Mutations at a minibinder's interface with YtzH-like protein

The target, YtzH-like protein: MSLNHQDQVNLLQDILNNHLEDCCGSVSEYEQVERLIQSLLANQSVPQEMEPLLHDIYSYSQTGKNSSHLDQHINAHQDQLSQWVHVINTLS

The starting design, a 90-residue minibinder: SRAIRRRYRIRAEYTFLMTLVLQFGIKDPETVRIAIELTVTMRAALKLPIGPEKEKLLDKAVKLLKKLKKKLRKNPEIAKEIDKLEKAQQ

In silico complex, binder last:
Amino acid sequence: MSLNHQDQVNLLQDILNNHLEDCCGSVSEYEQVERLIQSLLANQSVPQEMEPLLHDIYSYSQTGKNSSHLDQHINAHQDQLSQWVHVINTLS
Amino acid sequence: SRAIRRRYRIRAEYTFLMTLVLQFGIKDPETVRIAIELTVTMRAALKLPIGPEKEKLLDKAVKLLKKLKKKLRKNPEIAKEIDKLEKAQQ
Repeated sequence: MSLNHQDQVNLLQDILNNHLEDCCGSVSEYEQVERLIQSLLANQSVPQEMEPLLHDIYSYSQTGKNSSHLDQHINAHQDQLSQWVHVINTLS
Repeated sequence: SRAIRRRYRIRAEYTFLMTLVLQFGIKDPETVRIAIELTVTMRAALKLPIGPEKEKLLDKAVKLLKKLKKKLRKNPEIAKEIDKLEKAQQ
């Protein structure tokens, strides 16, 4: 048994679902998202169609990490979070 | 509220430790096996509605999280990251 790029995609989706369901986050979770996306893009581990989505999620995480109020950032992106999770699930 | 806070803490710890496993490229077969079982358990639990079946899976996840932390702490760099998480949760 070994961990692979699908495990990274699944973990990314799990973090986004936490934001969607709980409307709570932390700087650590944004940093986790950034690390996962950097790894997935660097290794060319995802379908080409997913790459623009990953860049959008990365931007969301950078802005959220630097936000003065993380919960407001998550609330403002509820529709986008829902769409990102759905598209990831469809493409993976 | 109490159940929601427990679920949130378990989910946060799960994603944090799995990020460390993936970031550090952990290859130890026993540690990888624990990480895979934890992932399967958490994903099954998160799909269930609030209830006794979900709680049983979360109890299992707590045990797996403890085992995973013990394995990961053998690496001093990772142990520092786990200590940061635990201090932030206090």

The target site is mostly helical. It includes an acidic patch (D14, D22, E29) around N18, hydrophobic residues (M1, L3, L11, I15), and a stretch bearing Q32, R35 and L36. The binder meets it mainly through helices 1 and 2.

All structures and binding effects here are computed, not measured. Each mutant derives from the incumbent, the best design so far. Residues marked "target" belong to the target, and all others below to the binder.

1. A12 grazes target E29, while R43 contacts target N10 and forms a salt bridge with target D14. Once A12I/R43A is introduced, predicted binding weakens. No reliable pose emerges, so the cause is uncertain, though alanine cannot keep the salt bridge.

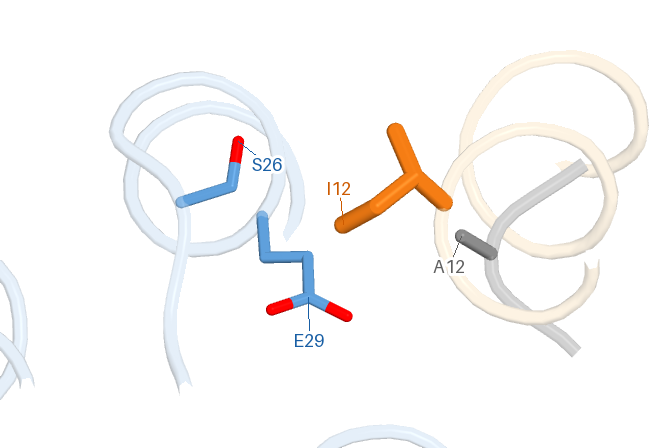
A12I near target S26 and E29, with the old side chain gray, the new one orange and target residues blue. The close-ups each come from a single predicted structure, whose polar contacts are dashed; the discussion ignores those that don't recur across predictions.

2. T15I/R43F replaces R43 along with T15, which touches target L11 and I15 and hydrogen-bonds to target Q32. Introduced into the incumbent, the pair produces a large predicted loss in binding. The complex cannot be modelled confidently, but removing two polar interactions is a plausible cause.

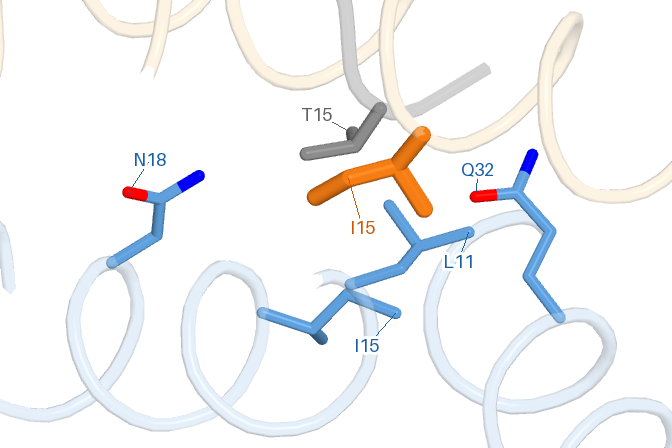
T15I with target L11, I15, N18 and Q32.

3. V21A/V32I alters two valines that skim the target's N-terminus, and leaves predicted binding about as it is. I32 now rests against target M1 and L3, while T15 loses target L11, so the changes may cancel. The starting design stays.

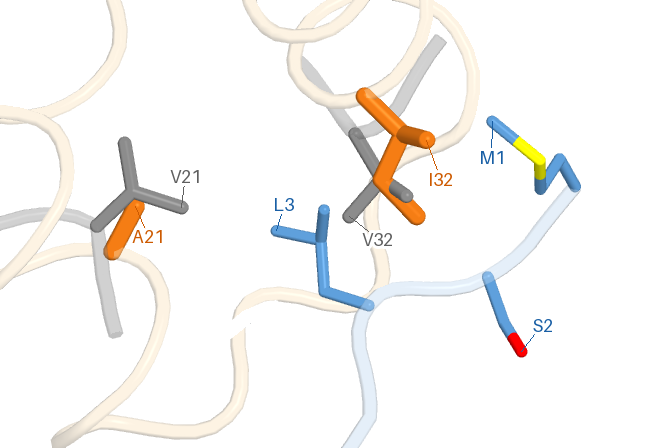
V32I and V21A beside target M1, S2 and L3.

4. L20, on helix 1, has no lasting contact with the target. Once L20N is introduced, the design is predicted to bind far more tightly and becomes the incumbent. N20 hydrogen-bonds to target R35, and T19, V32 and L46 gain contacts. Exchanging an idle leucine for an amide may help both directly and by reseating the binder.

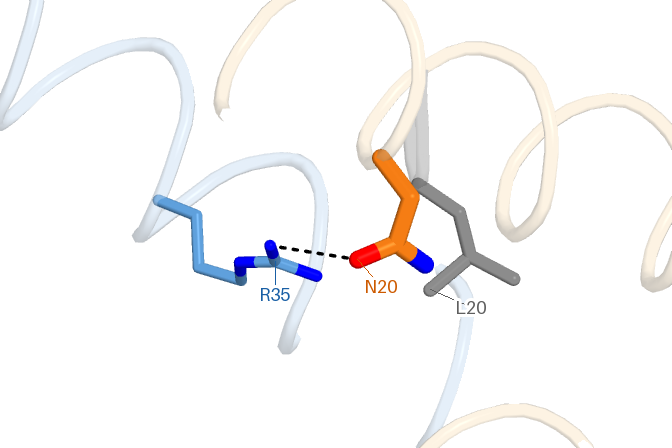
L20N beside target R35.

5. On helix 2, R43 pairs with target D14 and L46 lies against target E21. Introduced into the incumbent, R43Q/L46Y produces a predicted loss in binding. Y46 reaches target N17, N18 and E21, but Q43 offers target D14 only a neutral hydrogen bond. The lost charge may outweigh the ring's added contacts.

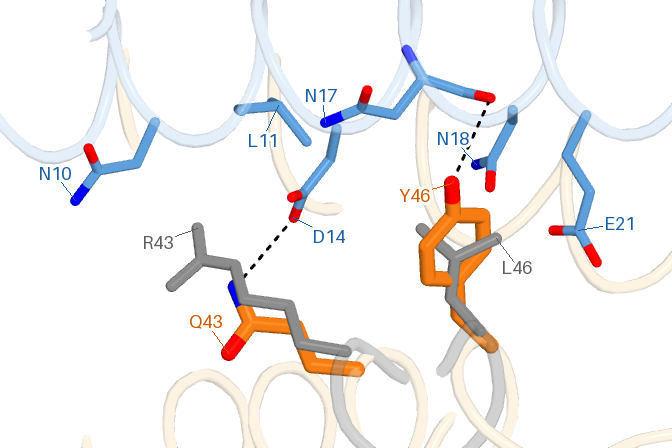
L46Y and R43Q with target N10, D14, N17, N18 and E21.

6. L22I, at a helix 1 leucine nestled among target L3, D7, Q8 and L11, greatly weakens predicted binding. I22 keeps the first three but loses target L11. Isoleucine branches closer to the backbone, so this pocket probably selects for shape as well as hydrophobicity.

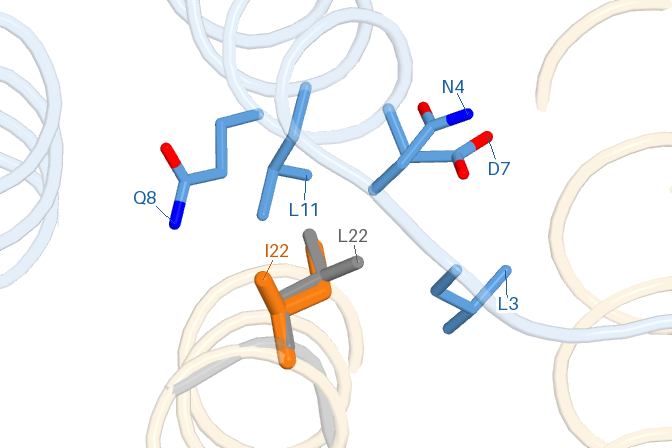
L22I among target L3, D7, Q8 and L11.

7. R11 forms salt bridges with target D22 and E29 and contacts target N18 and C24, while T19 touches target Q32, R35 and L36. Once R11W/T19Y is introduced, the design becomes a weaker predicted binder. W11 meets target D14 and N18, and Y19 retains threonine's partners. The lost salt bridges and the disappearance of N20's hydrogen bond may both contribute.

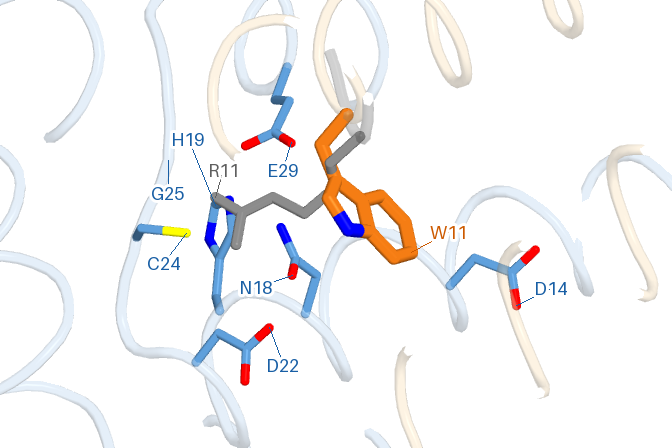
R11W with target D14, N18, D22, C24 and E29.

8. Y8S/T19Y combines the same T19 mutation with removal of a ring resting on target C24. In the incumbent, it produces a large predicted loss in binding. S8 hardly reaches target C24, Y19 keeps only target R35, and N20 again loses its hydrogen bond. Serine may be too small at 8 and tyrosine too bulky at 19.

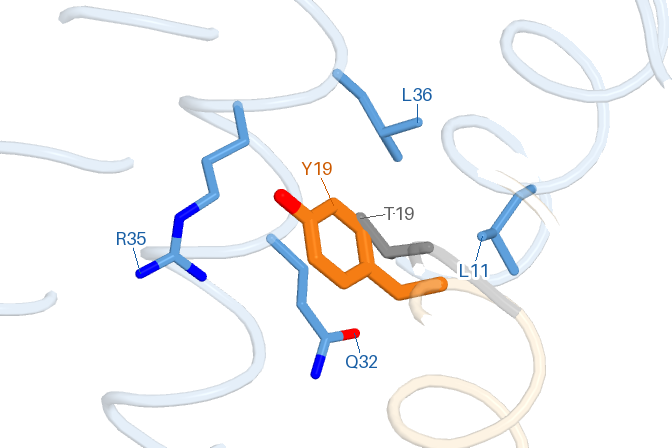
T19Y with target L11, Q32, R35 and L36.

9. L46 touches target E21, and L85, on helix 4, brushes target S28. L46F/L85Y strengthens predicted binding and is carried forward. F46 settles against target N18 and Y85 against target S28, while F16 gains target Q32. The larger rings probably cover more surface, though neither can be credited alone.

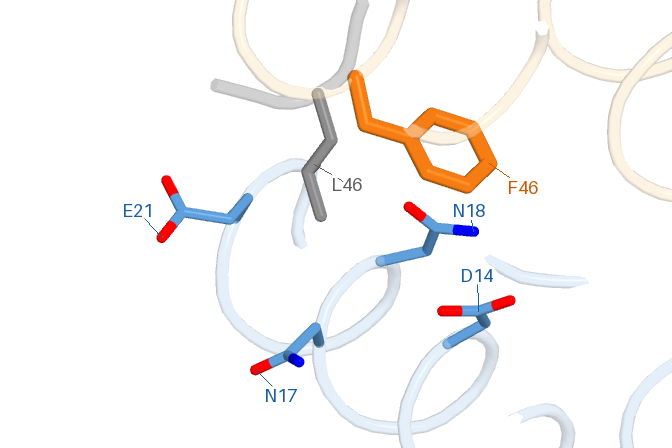
L46F with target D14, N17, N18 and E21.

10. T19 still meets target Q32, R35 and L36, and R43 still pairs with target D14. Once T19I/R43H is introduced, predicted binding becomes far weaker. I19 and N20 both lose target R35, and H43 makes a hydrogen bond in place of the salt bridge. Disturbing both regions probably explains the drop.

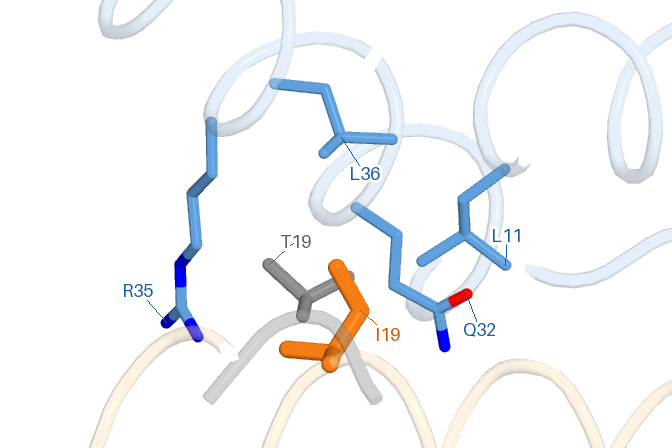
T19I with target L11, Q32, R35 and L36.

11. V21K/R43K replaces a valine grazing target L3 and the arginine paired with target D14. Introduced into the incumbent, it produces a large predicted loss in binding, with no trustworthy pose. Lysine may lack arginine's reach and geometry at 43, or its charge may be unwelcome at 21.

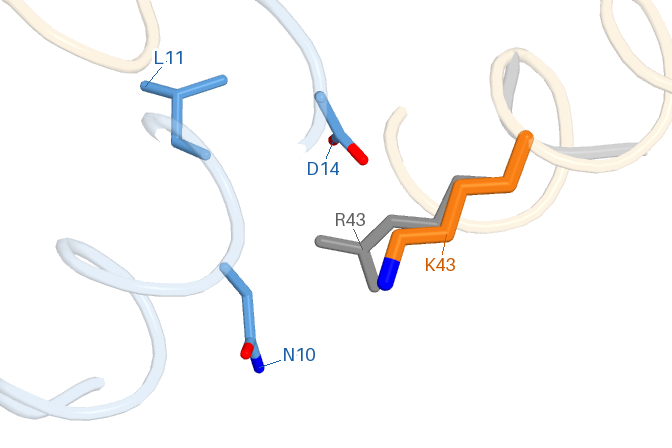
R43K laid onto the earlier design's pose, with target N10, L11 and D14.

12. Q23 hydrogen-bonds to target S39, and F24 skims target R35. Q23L/F24E strengthens predicted binding and joins the incumbent. L23 lies against target R35, perhaps using the nonpolar part of that side chain. E24 makes no persistent contact, although its charge could complement the arginine from a distance.

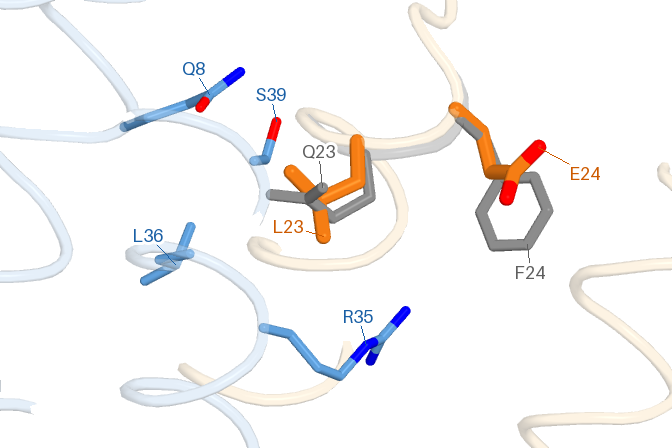
Q23L and F24E with target Q8, R35, L36 and S39.

13. R7 forms a salt bridge with target D22, and N20 hydrogen-bonds to target R35. Once R7Y/N20W is introduced, the design becomes a tighter predicted binder and the new incumbent. Y7 only grazes the target, W20 leans on target R35, and A12, L23 and F46 gain contacts. The added packing may outweigh the lost polar interactions.

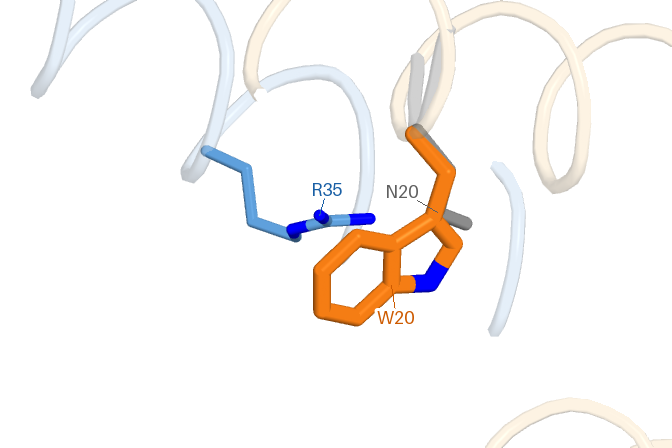
N20W beside target R35.

14. R11 bridges target D22 and E29, while W20 rests on target R35. Introduced into the incumbent, R11K/W20Y produces a large predicted loss in binding. Y20 keeps its partner, but K11 retains only the bridge to target E29. Arginine's broad guanidinium group probably spans the two acids better than lysine's amine.

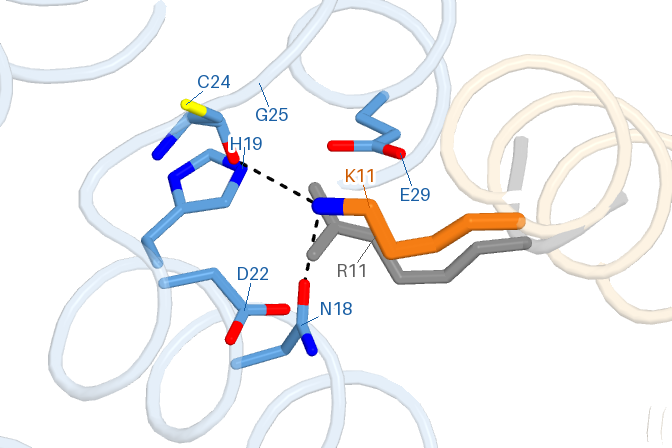
R11K with target N18, D22, C24 and E29.

15. Y7 lightly touches target N18 and D22, and F46 covers target D14 and N18. Y7F/F46L weakens predicted binding. Neither new residue holds a steady contact, and R11 loses its links to target C24 and E29. Removing the ring at 46 is a likely contributor.

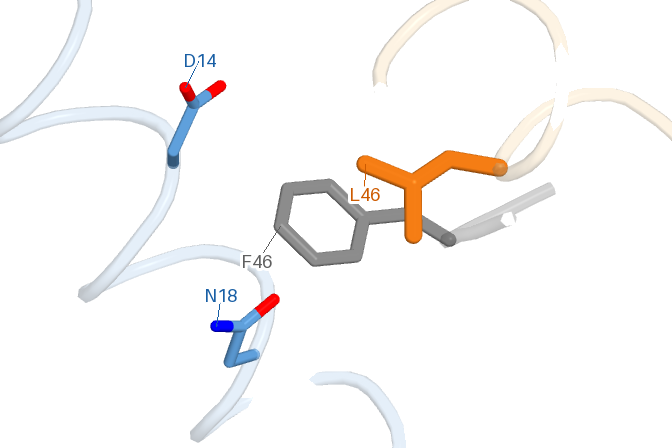
F46L beside target D14 and N18.

16. W20 contacts target R35, and I36, on helix 2, contacts target M1 and L3. Once W20K/I36K is introduced, predicted binding is neither clearly tighter nor weaker, and the incumbent stays. K36 preserves both contacts, presumably through its aliphatic stem. K20 loses target R35, and the contacts do not explain why this is tolerated.

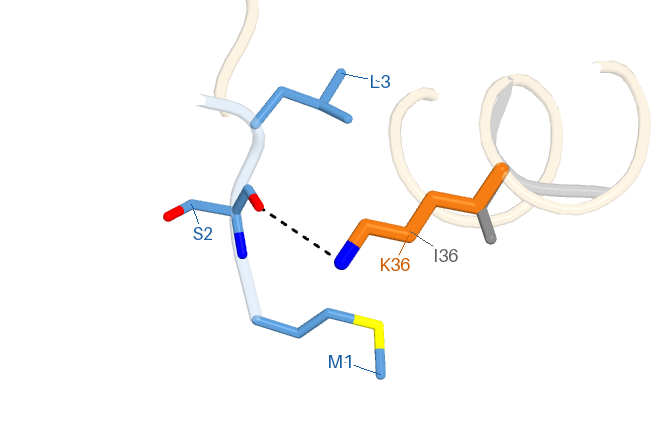
I36K beside target M1, S2 and L3.

17. T15 sits against target I15, and F46 against target D14 and N18. Introduced into the incumbent, T15N/F46H produces no net change in predicted binding and is not kept. N15 adds a hydrogen bond to target E29, and H46 bonds to target N18 and E21. These may merely repay the cost of stripping water from polar groups.

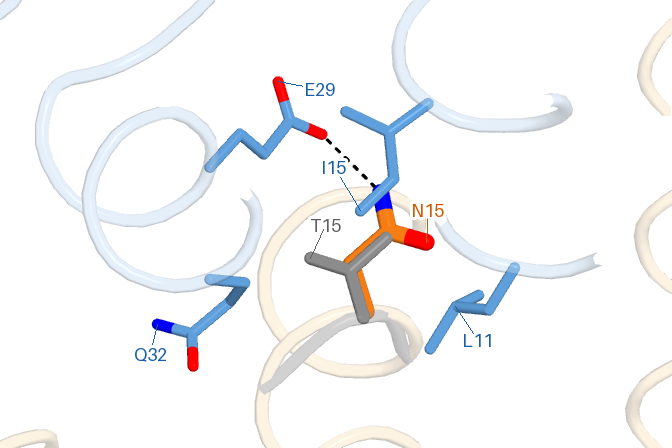
T15N with target L11, I15, E29 and Q32.

The best design is mutant 13, which carries R7Y/L20W/Q23L/F24E/L46F/L85Y relative to the start. It is predicted to bind far better than the start, with a confidently modelled interface.

Its sequence: SRAIRRYYRIRAEYTFLMTWVLLEGIKDPETVRIAIELTVTMRAAFKLPIGPEKEKLLDKAVKLLKKLKKKLRKNPEIAKEIDKYEKAQQ

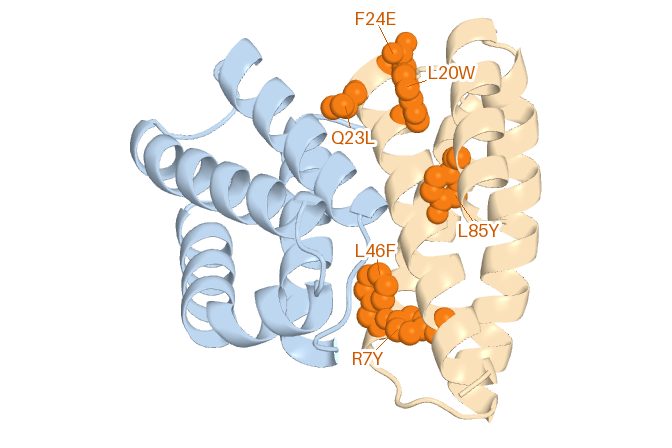
The final complex, with the target pale blue, the binder pale orange and side chains that differ from the start as orange spheres.

Against this target, the predictions favor arginines facing the acidic patch: R11 for target D22 and E29, and R43 for target D14. Every mutant replacing either fares worse, even with lysine, although each also carries a second mutation. They also favor leucine at 22, in the pocket by target L3 and L11, threonine at 19, and probably rings at 8 and 46. At 20, asparagine is much preferred to leucine, but tryptophan and lysine also appear in well-ranked designs, so a hydrogen bond to target R35 seems optional.

The changes to avoid are isoleucine at 22 and, on the evidence of paired mutations, larger residues at 19 or the loss of either key arginine.